Scientist: A loop aspartate sits at the heart of this site, with all three CDRs of a nanobody gathered around it. The target is a haloacid dehalogenase-like hydrolase from Staphylococcus aureus: MNVFLKLIGLEGVKEALIDLKAKGYQLGIVTSDTKKGVEQFLAHTNATSLFDLIISTEADAYEKPNPKVLSPLFEQYNVDPQKVAIVGDTANDMKTASNANLGMAIGVLTGIATKEELHEADIILNSAADILEALI

The starting nanobody, numbered sequentially along its chain, is: QVQLQESGGGLVQAGGSLRLSCAASGSNISDNVMTWYRQAPGKQREWVATMRLLGQIDYASSVEGRFTLSRDNAKNTVYLQMNSLKPEDTAVYYCNLRQGRVQYWGQGTQVTVSS

This is the structural model for those sequences.
């Protein structure tokens, strides 16, 4: 879920992710950034321990919305796609959910995408800080 | 076995109004994302309005302020009230129900707005 990388520095997001972990959710990042860059950002924001999986597609032949970007998740954890939610700020994030048959696509308005560009989202939140509203 | 039936289309003068209905069976509209799309001849299908899982309603900028999406859960029906219609609104209007990642489509209803 690459949106969390961009959003951890925003007010309330890290705290919301801590609350998700406390409720038993597993958290992952899917990003086109380098894995090293992601790890440095997580260390800088003191968020490394929140994430169970980091998927960097920087060197891959495919990128969102190709569902293969999520292959490490399904291969490593053998999780039912219907129990997976993606949180993202682009239309490609929403399309990835559809292509991978994920249970939920959550759009956030803290990026440049409009509600119209996120029309495939099941739920739209103003910020990832509000994520618990979507999961109850 | 989810089925959608649109109705309420027709011919109307510019500035007029129409109310489209989409009656659903085989699934409750309150549990699903309900969307209207439209397609004019020779153009790509375009998004019109969506009622999302938490009851959030969003509209395309081209129709915001003129169109209103609503629902009647007892009749399992969504409505698209279209006011101040323009010739540019002429299209076949399609209802869409999304249950998880599976989409169901109606057959569409024609709306024609004469100038």
């Amino acid at each position: 879920m690459n949106v969390f990388l961009k959003l951890i520095g925003l007010e309330g997001v890290k705290e919301a992710l801590i609350d998700l972990k406390a409720k038993g959710y597993q958290l992952g990042i899917v990003t086109s950034d380098t894995k090293k860059g992601v790890e440095q950002f997580l260390a800088h924001t003191n968020a490394t321990s929140l994430f169970d999986l980091i998927i960097s597609t920087e060197a891959d032949a495919y990128e969102k919305p190709n569902p293969k970007v999520l292959s490490p998740l399904f291969e490593q954890y053998n999780v039912d796609p219907q129990k997976v939610a993606i949180v993202g700020d682009t239309a490609n994030d929403m399309k990835t959910a559809s292509n991978a048959n994920l249970g939920m696509a959550i759009g956030v308005l803290t990026g440049i995408a409009t509600k119209e560009e996120l029309h495939e989202a099941d739920i739209i939140l103003n910020s990832a800080a509000d994520i618990l509203e979507a999961l109850i | 076995q989810v089925q959608l039936q649109e109705s309420g289309g027709g011919l109307v003068q510019a500035g007029g109004s129409l109310r489209l209905s989409c009656a659903a069976s085989g699934s409750n509209i309150s549990d699903n994302v309900m969307t209207w799309y439209r397609q004019a001849p020779g153009k790509q299908r375009e998004w019109v309005a969506t009622m999302r899982l938490l009851g959030q309603i969003d509209y395309a900028s081209s129709v915001e302020g003129r169109f209103t999406l609503s629902r009647d859960n007892a009749k399992n029906t969504v409505y698209l009230q279209m006011n101040s219609l323009k010739p540019e609104d002429t299209a076949v209007y399609y209802c869409n129900l999304r249950q998880g990642r599976v989409q169901y489509w109606g057959q569409g209803t024609q709306v024609t707005v004469s100038s």

How do they meet?

Colleague: The aspartate is target D122. Binder V33 and R52 lie against it, L53 pairs with its backbone, and R98 and R101 form salt bridges to it. Nearby, binder D58 pairs with target K115, and framework W47 covers target E116 and H119. These structures and every outcome reflect how a predictive model sees the interface, and none is a laboratory measurement. Each step is compared with the parent, the best design so far.

Scientist: Take Q56Y/R98K. In CDR2, Q56 hydrogen-bonds to the backbone of target I124. In CDR3, R98 bonds to the backbones of target E120 and A121 as well as bridging to D122.

Colleague: The pair is predicted to weaken binding greatly, and no reliable pose emerges. Lysine keeps the charge but may not match arginine's spread of hydrogen bonds, though the bulky tyrosine could equally be responsible.

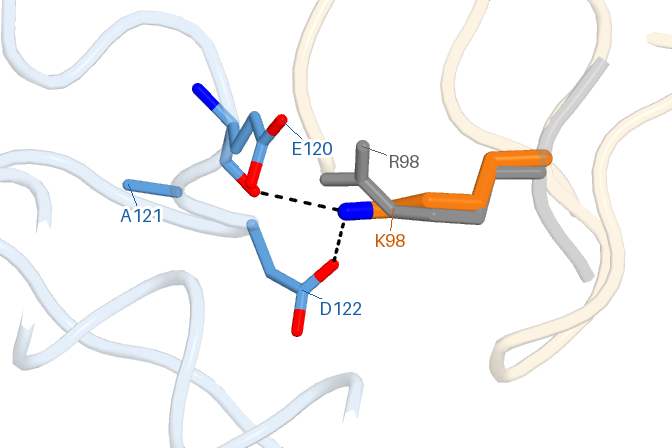
R98K is shown near target E120, A121 and D122, with the old side chain gray, the new one orange and target residues blue. The close-ups each come from a single predicted structure, whose polar contacts are dashed; the text counts only contacts that most of the models share.

Scientist: What about T50Y/R52L in CDR2? T50 grazes target H119, while R52 bonds to the backbones of H119 and A121 and rests against D122 and I124.

Colleague: Computed binding goes down sharply, leaving the nanobody's placement uncertain. Leucine's side chain cannot donate those hydrogen bonds, and tyrosine may crowd the loop; the effects cannot be separated.

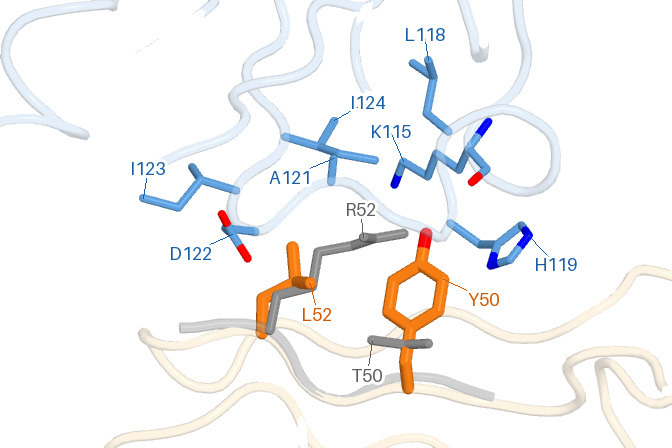
R52L and T50Y are overlaid on the earlier design's pose, near target H119, A121, D122 and I124.

Scientist: D31L/Q56K changes a CDR1 residue with no consistent contact, plus the glutamine that reaches target I124.

Colleague: It underperforms in silico, with no dependable pose. Both substitutions make the binder more positive, which may matter, but neither is tested alone.

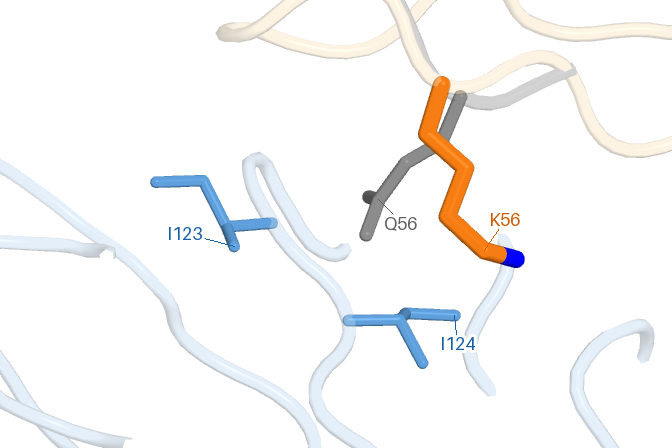
Q56K is shown beside target I123 and I124.

Scientist: And D58K? That CDR2 aspartate lies against target K115 and forms a salt bridge with it.

Colleague: Predicted binding is greatly reduced. The pose is unresolved, but replacing an attraction with two neighboring positive charges is a plausible cause.

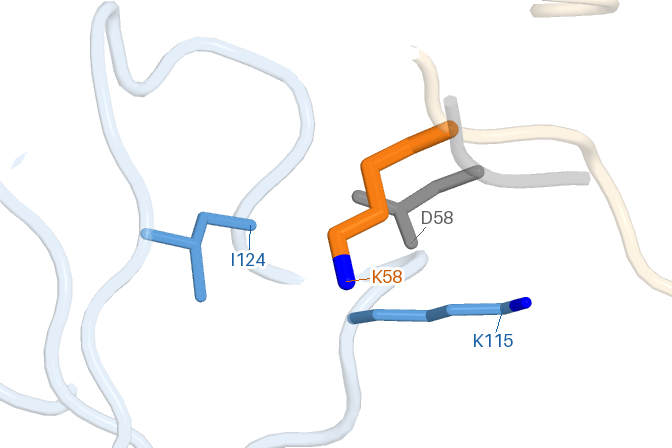
D58K is shown with target K115 and I124.

Scientist: D58Y replaces the same partner of target K115 with an uncharged ring.

Colleague: This is computed to be strongly unfavorable too, again without a trustworthy pose. Repulsion alone therefore seems insufficient; losing the carboxylate or adding bulk may be enough.

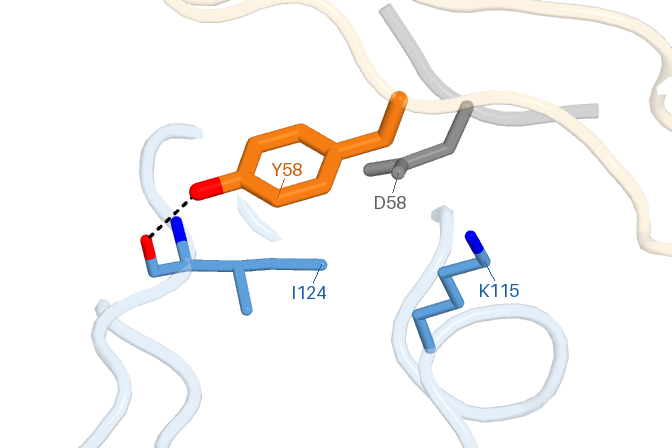
D58Y appears beside target K115 and I124.

Scientist: How does R101K fare? Besides bridging to target D122, this CDR3 arginine touches target S98, N101 and L102, bonding to the L102 backbone.

Colleague: It is predicted to weaken binding, and no clear arrangement emerges. Since the charge is retained, the flat guanidinium group and its several donors probably matter.

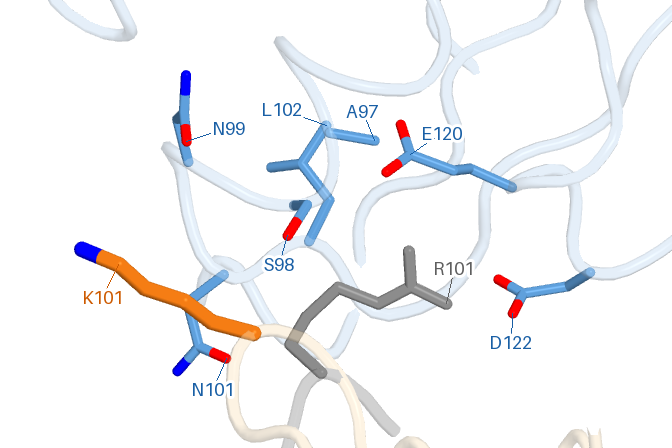
Binder R101K is shown among target S98, N101, L102 and D122.

Scientist: Consider L54I/R98N. In CDR2, L54 leans on target I123, and binder R98 engages target E120, A121 and D122.

Colleague: Predicted binding is essentially unchanged, so the parent stays. I54 still meets I123, while N98 only brushes D122. Binder G100 gains a backbone bond to target Q82, and binder R101 trades contacts around target S98 and L102 for ones at E120 and D122. That rearrangement may compensate for the missing arginine.

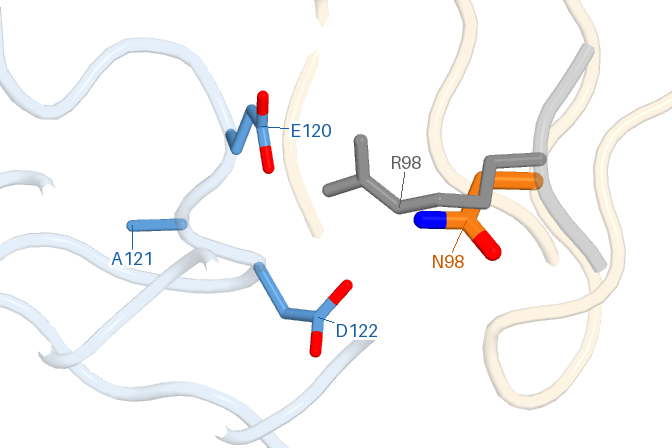
R98N is shown with target E120, A121 and D122.

Scientist: I29V shortens a CDR1 side chain that has no lasting contact with the target.

Colleague: Computed binding stays about level, and the substitution is not kept. Valine makes no regular contact either, so the interface probably has little use for the extra carbon.

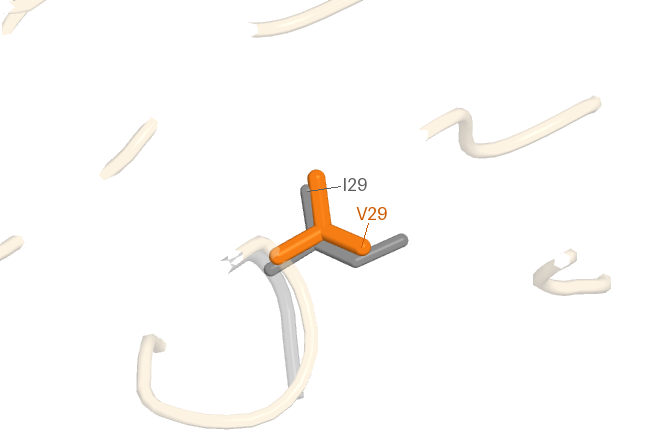
I29V is shown with no target residue close enough to draw.

Scientist: What does Q56D do? The glutamine bonds to the backbone of target I124.

Colleague: It is predicted to strengthen binding, and this design becomes the parent. D56 only skims I124, binder L53 gains contact with target I123, and binder R52 loses its bond to the H119 backbone. Those contacts offer no clear explanation. A shorter side chain may let CDR2 settle against the strand, or the negative charge may suit the region near target K115.

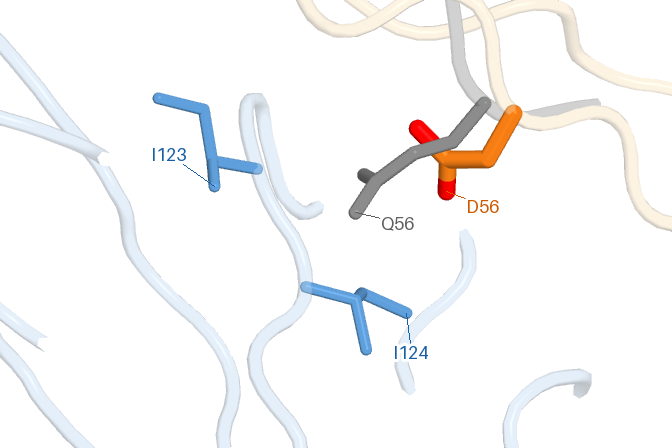
Q56D appears next to target I123 and I124.

Scientist: On that parent, take R52F/L54D. R52 now bonds to the backbone of target A121 and lies along D122, I123 and I124; L54 touches I123.

Colleague: Computed binding goes down. The pose shifts, with F52 against target H119, A121, D122 and I124, while D54 hardly reaches I123 and binder D58 loses its salt bridge. The ring cannot replace arginine's hydrogen bond, and aspartate is a poor partner for isoleucine, so either could contribute.

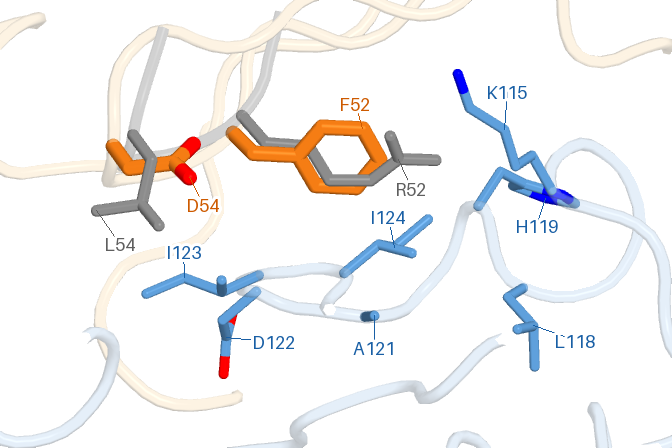
R52F and L54D are shown with target residues including H119, A121, D122, I123 and I124.

Scientist: And D58F, at the position paired with target K115?

Colleague: It underperforms badly in silico and yields no convincing pose. As with tyrosine, a large ring appears unable to stand in for a small acid beside the lysine.

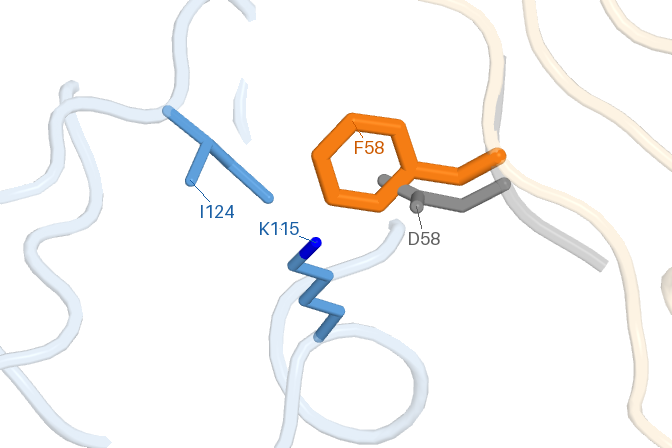
D58F is shown near target K115 and I124.

Scientist: L54I/Y59F alters the leucine on target I123 and a CDR2 tyrosine that just grazes target E116.

Colleague: Predicted binding is much reduced, and the placement is too uncertain to read contacts from. L54I is tolerated alongside R98N, which casts suspicion on losing the tyrosine hydroxyl. However, that comparison involves another parent, and Y59F is never isolated.

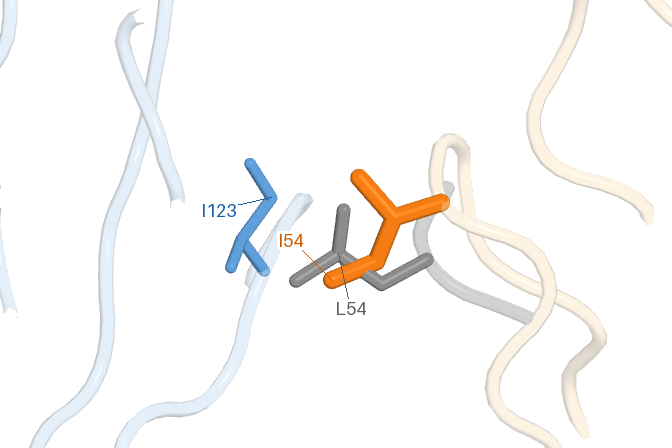
L54I is shown beside target I123.

Scientist: What about N28D/Q103D? Neither binder residue, in CDR1 and CDR3 respectively, touches the target consistently.

Colleague: The pair outperforms the parent by a wide margin in silico, and both are carried forward with Q56D. Neither aspartate makes a stable contact. Binder G100 gains a backbone bond to target Q82, and binder R101 gains target A97 and the M94 backbone while leaving target N101. The salt bridges of binder D58 and R98 disappear. The benefit looks indirect, perhaps through CDR3 positioning or overall charge, and cannot be assigned to either substitution.

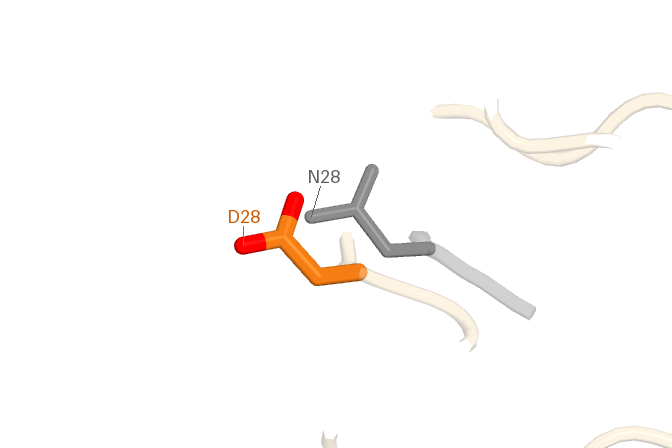
N28D is shown without target residues, as none lies near enough.

Scientist: In this parent D58 still rests on target K115, without the salt bridge. What happens with D58S?

Colleague: It is computed to be unfavorable. Serine scarcely reaches K115, and CDR3 loses its new contacts with target Q82, M94 and A97, although binder R98 regains its salt bridge. Position 58 may influence how the whole nanobody sits.

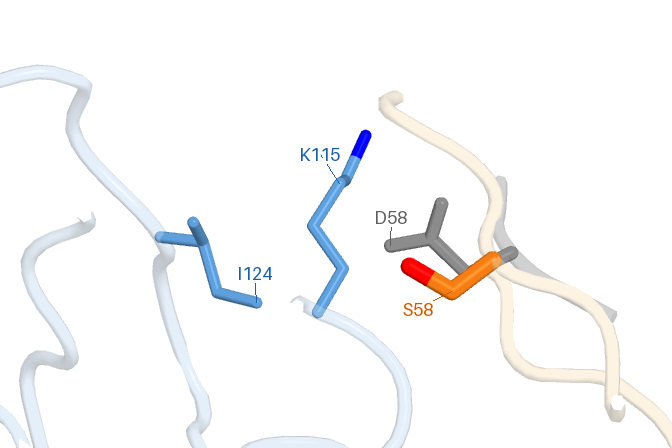
D58S appears with target K115 and I124.

Scientist: Take L54H/R101E. L54 meets target I123. Binder R101 now bonds to target S98 and the M94 and E120 backbones, lies against target A97, G103, M104 and A105, and bridges to D122.

Colleague: Computed binding falls steeply. H54 contacts target A134 instead. E101 finds backbone bonds to target L102 and A105, but puts a negative charge close to D122. That repulsion is a likely cause, though the histidine may contribute.

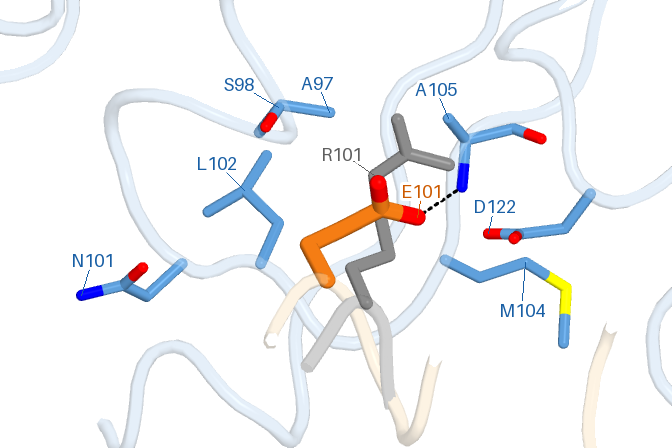
Binder R101E is shown among target A97, S98, L102, A105 and D122.

Scientist: V33M lengthens the CDR1 side chain that sits against target D122.

Colleague: Predicted binding is reduced. Methionine reaches target A121 as well, and binder R52 and D58 gain polar contacts. However, binder R52 and L53 come off target I123, and R98 loses its bond to E120. The added bulk may lift CDR2 from the strand.

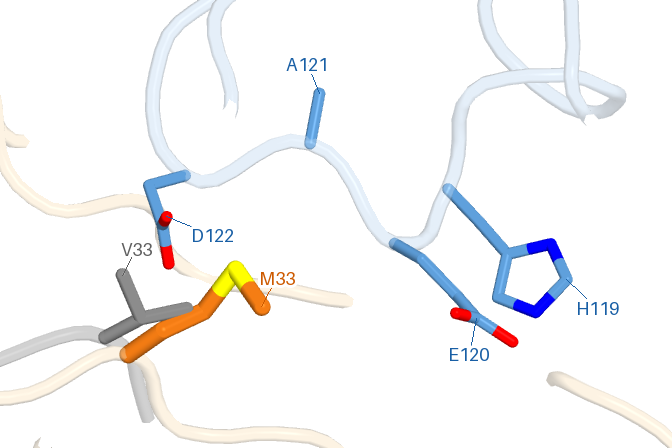
V33M is shown beside target H119, E120, A121 and D122.

Scientist: And D58N, which keeps the shape of the aspartate on target K115 but makes it neutral?

Colleague: It is predicted to weaken binding substantially. N58 still touches K115, yet CDR3 again loses its contacts with target Q82, M94 and A97. Every replacement tried here removes the negative charge, which suggests that charge matters even without a close salt bridge.

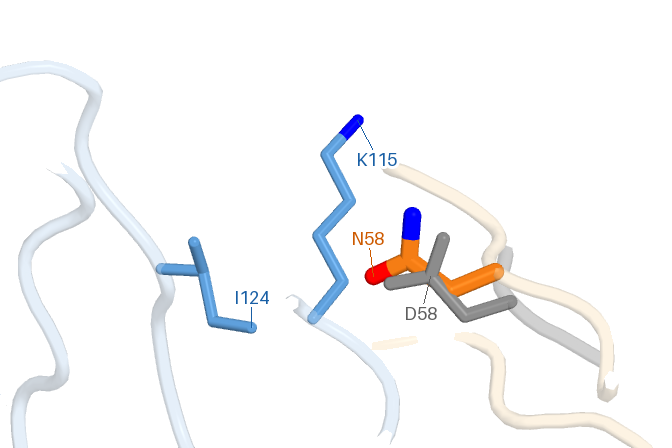
D58N is shown next to target K115 and I124.

Scientist: V33K puts a positive charge where valine meets target D122. How does that compare?

Colleague: It is computed to be highly unfavorable. Lysine does form a salt bridge with D122 and a bond to the E120 backbone, but binder R98, G100 and R101 lose their bonds to target E120, Q82 and M94 respectively. Like methionine, it may gain its own contacts by displacing its neighbors.

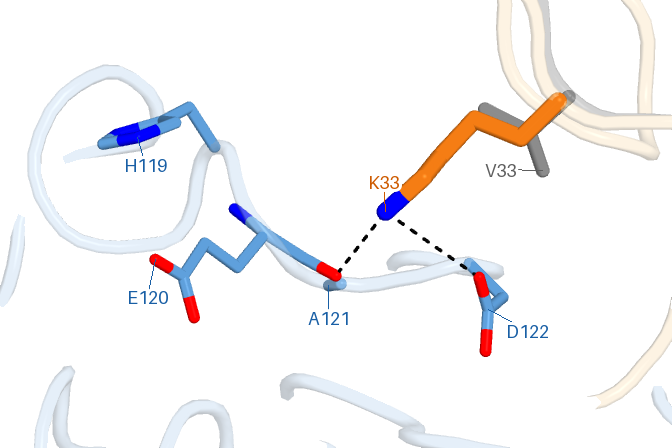
V33K appears with target H119, E120, A121 and D122.

Scientist: Which design comes out best overall?

Colleague: N28D/Q56D/Q103D, whose predicted binding is greatly improved over the start, with moderate confidence in the modelled interface. Its sequence is: QVQLQESGGGLVQAGGSLRLSCAASGSDISDNVMTWYRQAPGKQREWVATMRLLGDIDYASSVEGRFTLSRDNAKNTVYLQMNSLKPEDTAVYYCNLRQGRVDYWGQGTQVTVSS

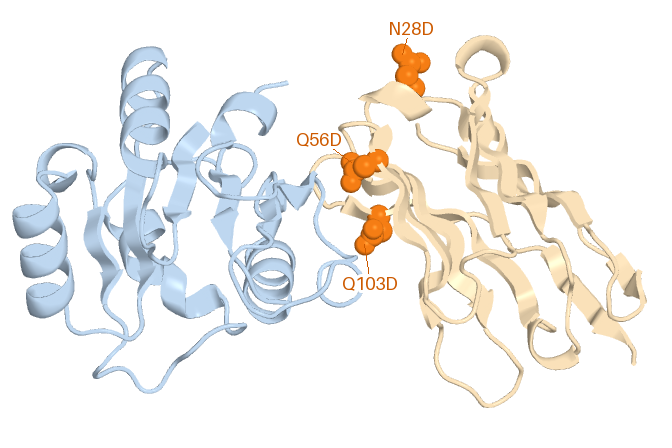
The whole final complex is shown with the target pale blue, the binder pale orange and side chains that differ from the start as orange spheres.

Scientist: So what does this target want from a binder?

Colleague: The predictions favor arginine at binder 101, pairing with target D122 and bonding to nearby backbone, and aspartate at 58 beside target K115. They favor compact valine at 33. In CDR2, R52 donates to the target loop's backbone, while L53 and L54 give target I123 hydrophobic company, though none of these is tested alone. Binder W47 and S61 meet target E116, also untested, and R98 seems replaceable in at least one setting.

Aspartate is favored at binder 56, and jointly at 28 and 103, despite little direct contact. The predictions argue against lysine or an acid at 101, long side chains at 33 and removing the charge at 58, and they suggest caution with R52 and Y59. A new salt bridge is no guarantee of better computed binding when the surrounding contacts are lost.